The target is a DUF1877 domain-containing protein from Paenibacillus, possibly a single domain of it.

Target sequence: MGMTGKLHRISMDTLEGMIESAISVTDFIFDEEQEQHALDIDKAWHAIHYLLNGSGWEGELPLFNVILGGTELEEDAGCGPIRYLTNGEVKEVASAMAEITAHELKERFDPETMSELEIYPSWDWRASEEWTYILDYYKEVRDYYAEAARNNDAMLLYLM

Starting design, an 85-residue minibinder: QKYDELLKEIDEIIELLKELIKEGKDPEEYWILGVRLYGLYYKVEREKKKGNDENFEEFAEKILKKIKKIREEIFKLIKEEKKKQ

Predicted structure:
Amino acid sequence: MGMTGKLHRISMDTLEGMIESAISVTDFIFDEEQEQHALDIDKAWHAIHYLLNGSGWEGELPLFNVILGGTELEEDAGCGPIRYLTNGEVKEVASAMAEITAHELKERFDPETMSELEIYPSWDWRASEEWTYILDYYKEVRDYYAEAARNNDAMLLYLM
Amino acid sequence: QKYDELLKEIDEIIELLKELIKEGKDPEEYWILGVRLYGLYYKVEREKKKGNDENFEEFAEKILKKIKKIREEIFKLIKEEKKKQ
């Protein structure tokens, strides 16, 4: 059914436990109690990255960290290593996203470029009306980062 | 040890790609390899930027070029599989 993007707020104490291998990352993210707190952004992850960075696989900090950045942990969620952001990196991301309006994002939405860049899931974006789908998930990502920043949380990033 | 781990990851991706080409699989399988290759590229690039090991920097440059060529092949295959639909 495709690759799904996940963001998962955690405390810095939990992150430190994961870095020190005292807490299994995969046991944590697949635990039923913890899983309910992750944000599932479906297949929108690559389009959100493109809108923020103007590229399929590159970008500048802090906006690169929203989807594809971070530091690798050794465990894998199915579609690559799980990555983390510290609470400081989360705050930088949240501040940068707060400065971007929905209007600015709509102006960046370029179906021709997105199709040429093969933005996942490689639809012909010129024939698609997926803007509302992407915008709705973008807003959830923005709000999730804002809440994480307010709570001094770290973040796990992964595809599955 | 760092060199061996990177070469092993590259070899695994290449072997999986050969299997996918032979079997004519779903474009989604190529995408999974593309994402793994992105992760590897990012790991090598960050290690190179540390700039503390001249031998690793030279090795990294060669590996980054190889990774880029494999990535281009993966996206070419994705595009070709889309045309069959």

The target's site, drawn largely from loops, combines nonpolar side chains (Met3, Trp57, Phe64, Leu68, Pro81, Tyr120) with charged ones (Glu72, Arg83, Glu118). The binder meets it through helices 2 and 3. All structures and binding effects here are computed, not measured, and may be mistaken. Each mutant is compared with the baseline, the best design up to that point.

## Mutant 1

K79L sends computed binding sharply down. Binder Lys79, in helix 3, lies against target Glu118, and the mutant yields no reliable pose. Removing a positive charge beside an acidic residue may be the cause. The starting design remains the baseline.

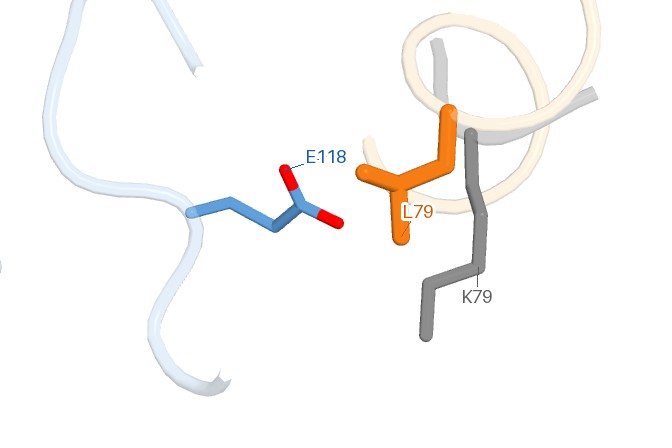
K79L overlaid on the earlier pose near target Glu118, with the old side chain gray, the new one orange and target residues blue. In every panel, a dashed line is a polar contact in that particular model; the text follows the consensus of the predictions, so the two can differ.

## Mutant 2

K43Q is predicted to be deleterious and is dropped. Binder Lys43, in helix 2, forms a salt bridge with target Glu72. The mutant's placement is uncertain, but neutral glutamine cannot supply that charge pairing.

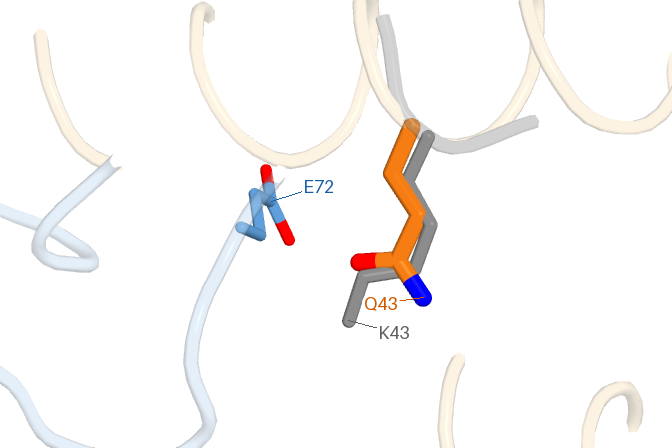
K43Q beside target Glu72.

## Mutant 3

E28V is predicted to destabilize the complex greatly and is discarded. Binder Glu28, in helix 2, touches target Gly2 and hydrogen-bonds to Tyr120 and the Met3 backbone. No dependable pose emerges, plausibly because valine's side chain cannot form those bonds.

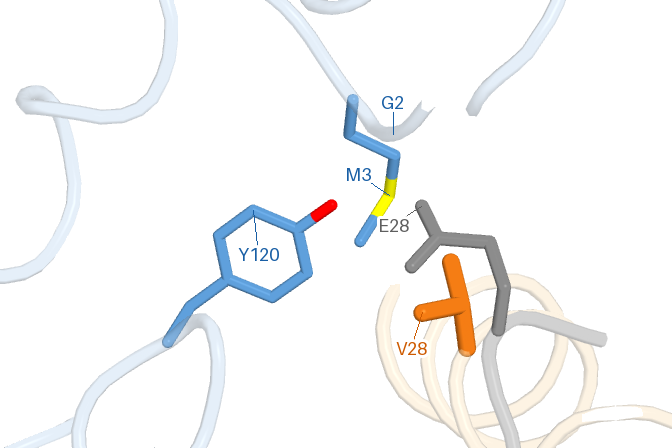
E28V overlaid on the earlier pose, with target Gly2, Met3 and Tyr120.

## Mutant 4

With W31L+I32M, computed binding falls steeply, so neither is kept. In helix 2, binder Trp31 spans target Met3, His46, Trp57, Glu118 and Tyr120 and hydrogen-bonds to Ser122, while Ile32 touches Met3. The mutant's pose is unresolved. Losing the broad indole ring is a likely cause, though the replacements are not separated.

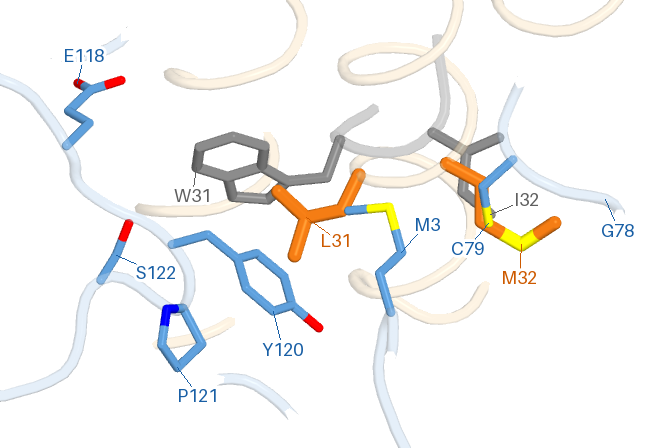
W31L+I32M near target Met3, Glu118, Tyr120 and Ser122.

## Mutant 5

E28V+Y42F is predicted to be deleterious and is set aside. Binder Tyr42, in helix 2, rests against target Phe64 and Gly69 and hydrogen-bonds to the Gly70 backbone, using a hydroxyl that phenylalanine lacks. There is no trustworthy pose. Since E28V alone already does badly, Y42F cannot be assigned the loss.

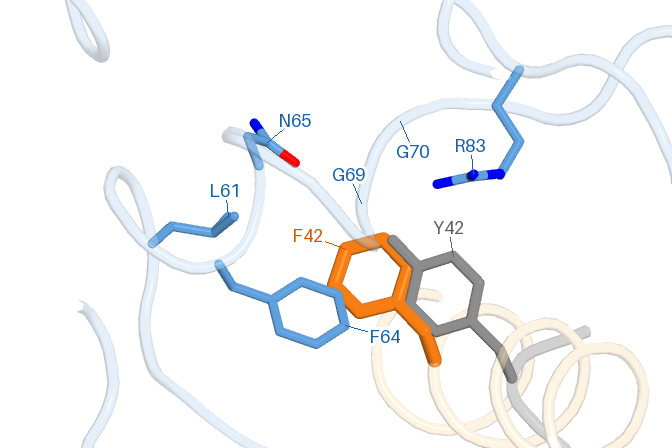
Y42F near target Phe64, Gly69 and Gly70.

## Mutant 6

Y38Q+F75V is predicted to be neutral, leaving the baseline unchanged. In helix 2, binder Gln38 retains tyrosine's contacts with target Trp57, Phe64 and Leu68, but its backbone hydrogen-bond partner switches from Leu68 to Trp57. In helix 3, Val75 touches target Glu118, whereas Phe75 touches Trp57. Binder Trp31 also trades its bond to target Ser122 for one to the Glu118 backbone. Gains and losses may cancel.

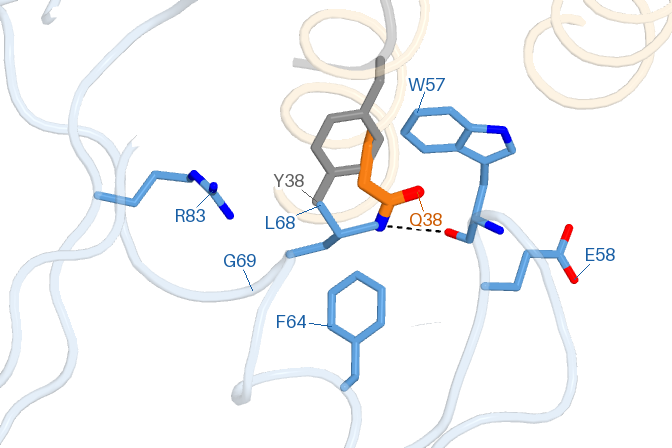
Y38Q near target Trp57, Phe64 and Leu68.

## Mutant 7

Y38N+Y42R leaves computed binding about level and is not adopted. The shorter binder Asn38 reaches only target Trp57. Binder Arg42 keeps the contact with target Phe64 and hydrogen-bonds to the Leu68 backbone, but sits near the like-charged Arg83. The salt bridge from binder Lys43 and the bond from Glu28 to target Met3 disappear, and the contacts do not explain why this costs so little.

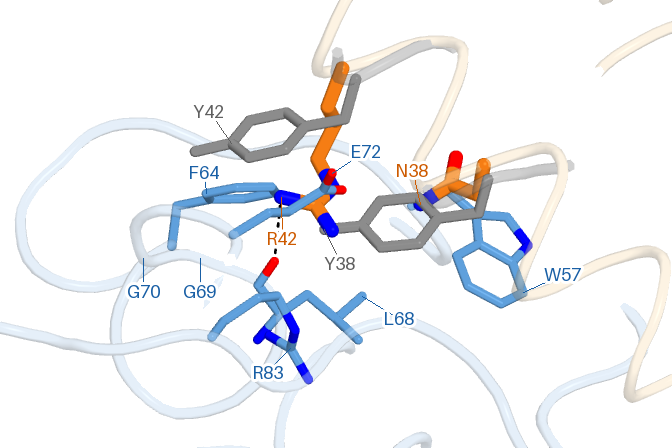
Y38N+Y42R near target Trp57, Phe64, Leu68 and Arg83.

## Mutant 8

A large drop in computed binding follows W31I+K82S, which is rejected. Binder Lys82, in helix 3, pairs with target Glu118 and hydrogen-bonds to the Ser122 backbone. The mutant cannot be placed reliably. Serine lacks lysine's charge and reach, and isoleucine lacks tryptophan's surface, so either could be responsible.

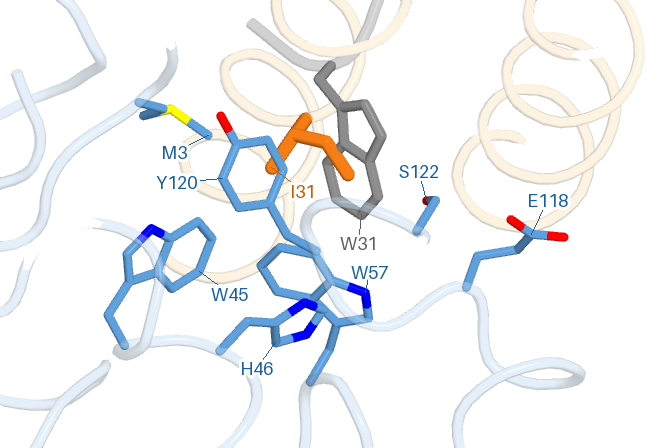
W31I near target Met3, His46, Trp57, Tyr120 and Ser122.

## Mutant 9

I32V+F75H is predicted to be strongly deleterious and goes no further. Valine shortens the binder side chain touching target Met3, and histidine puts a more polar ring where Phe75 meets target Trp57. Either might loosen nonpolar contact, but no credible pose is available to show it.

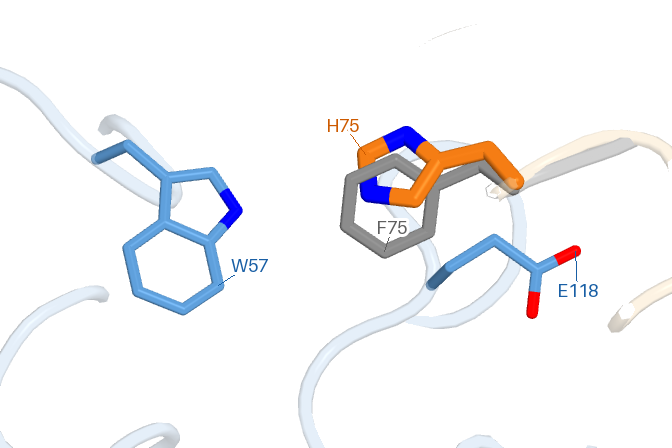
F75H overlaid on the earlier pose, with target Trp57 and Glu118.

## Mutant 10

Y38H+K43R is predicted to stabilize the complex and becomes the baseline. Binder His38 preserves tyrosine's contacts with target Trp57, Phe64 and Leu68, including the backbone hydrogen bond, and Arg43 preserves the salt bridge to target Glu72. These unchanged contacts do not explain the gain, and neither replacement can be credited alone.

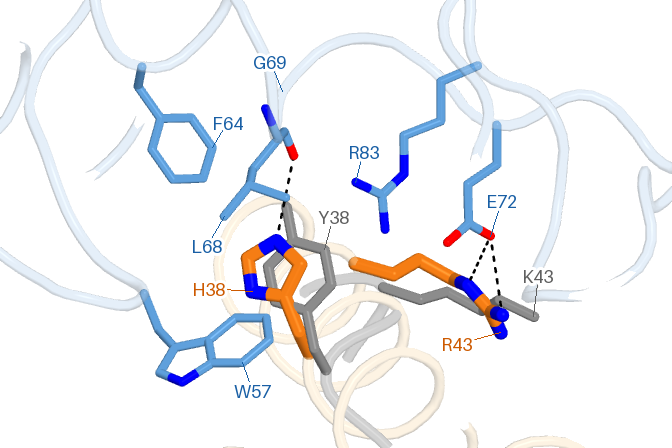
Y38H+K43R near target Trp57, Phe64, Leu68 and Glu72.

## Mutant 11

Computed binding goes far down with V35E+Y42H, and the baseline stands. Binder Val35, in helix 2, lies against target Met3 and Leu159, and Tyr42 against Phe64 and Gly69. The mutant has no well-defined pose. A carboxylate among nonpolar side chains is probably costly, although His42 may contribute.

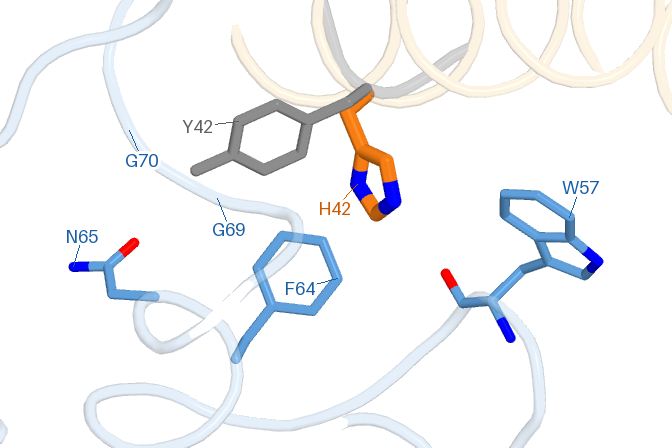
Y42H overlaid on the earlier pose, with target Phe64, Gly69 and Gly70.

## Mutant 12

G39F is predicted to be highly beneficial and is carried forward. Binder Gly39, in helix 2, only grazes target Glu72 and Arg83, whereas Phe39 settles against Leu68, Pro81 and Arg83. The ring appears to fill vacant space, outweighing the loss of contact between binder His38 and target Leu68.

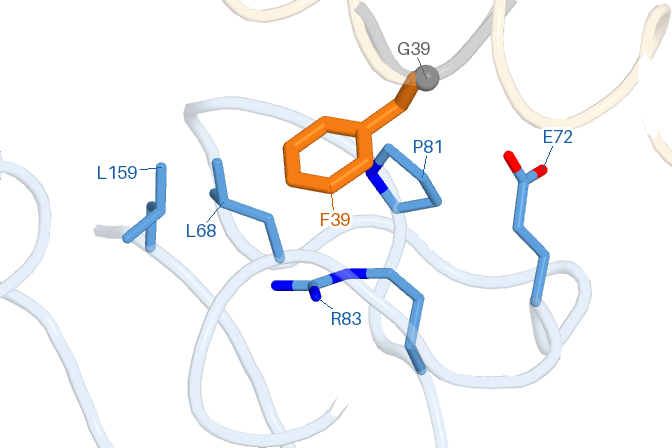
G39F near target Leu68, Pro81 and Arg83.

## Mutant 13

F39R is predicted to destabilize the complex severely, so Phe39 stays. Binder Arg39 gains a salt bridge to target Glu72 and a hydrogen bond to the Leu68 backbone, but leaves Pro81 and brings positive charge close to Arg83. Binder Arg46 also loses its bond to target Gly70. Polar pairing apparently cannot substitute for the ring's fit.

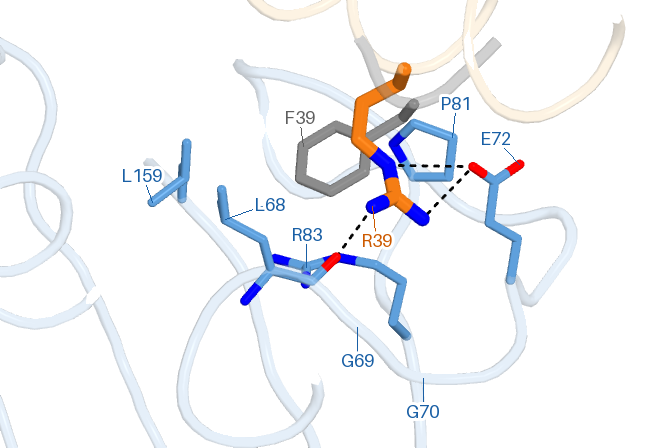
F39R near target Leu68, Glu72, Pro81 and Arg83.

## Mutant 14

V35F+R46L lowers computed binding and is not retained. Binder Phe35 touches target Trp57 and Leu159 instead of Met3. In helix 2, Leu46 makes no lasting contact, whereas Arg46 hydrogen-bonds to target Thr71 and the Gly70 backbone. Binder Trp31 also loses its bond to target Ser122. These losses may outweigh the restored contact between binder His38 and target Leu68.

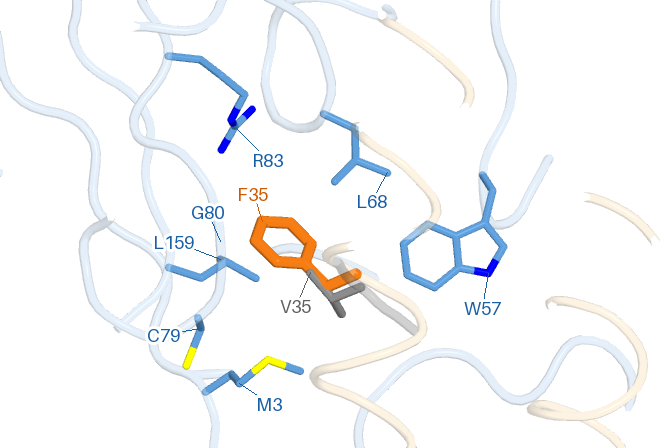
V35F near target Met3, Trp57 and Leu159.

## Mutant 15

Computed binding goes up with K25P+Y42R, giving a new baseline. Binder position 25, in a loop, has no stable target contact before or after. Arg42 keeps target Phe64 but not Gly69, while binder Arg46 exchanges its bond to Gly70 for a salt bridge with Glu72. That pairing, or a stiffer loop, could help, but the replacements' shares are unknown.

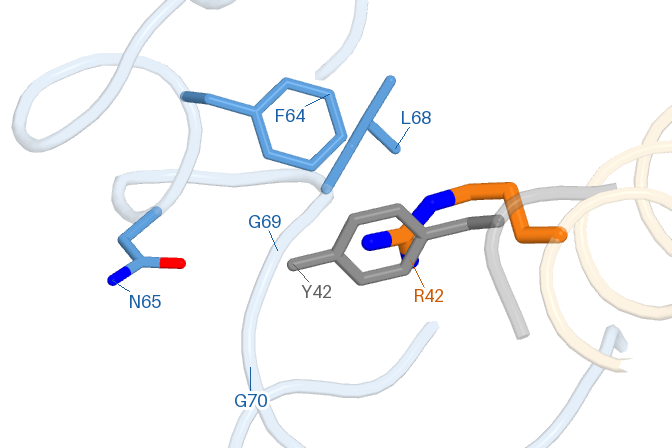
Y42R near target Phe64, Gly69 and Gly70.

## Resulting design

Mutant 15 is the best overall, carrying K25P+Y38H+G39F+Y42R+K43R. Its predicted binding is far better than that of the starting design, and its interface is modelled with confidence.

Final sequence: QKYDELLKEIDEIIELLKELIKEGPDPEEYWILGVRLHFLYRRVEREKKKGNDENFEEFAEKILKKIKKIREEIFKLIKEEKKKQ

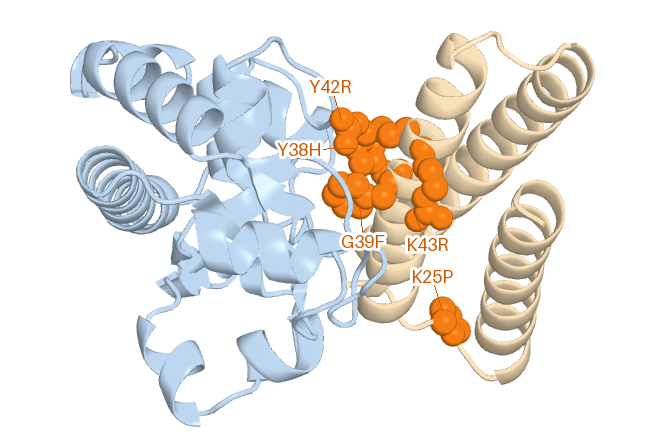
The final complex, with the target pale blue, the binder pale orange and side chains that differ from the start as orange spheres.

## What the target wants

The predictions favor an aromatic ring at binder position 39, against target Pro81 and Arg83, and Glu28 hydrogen-bonded to target Met3 and Tyr120. They also favor positive side chains facing the target's acidic residues: binder Arg43 and Arg46 at Glu72, and Lys79 and Lys82 at Glu118. Single replacements support the choices at 28, 39 and 79 and the charge at 43.

Paired replacements suggest keeping binder Trp31 as a broad anchor, with aliphatic Ile32 and Val35 against target Met3. Positions 38 and 42 appear more tolerant, with histidine at target Trp57 and arginine at Phe64 in the best design. The predictions disfavor arginine at 39, valine at 28 and loss of charge at 43 or 79, and less certainly a smaller side chain at 31 or an acidic one at 35.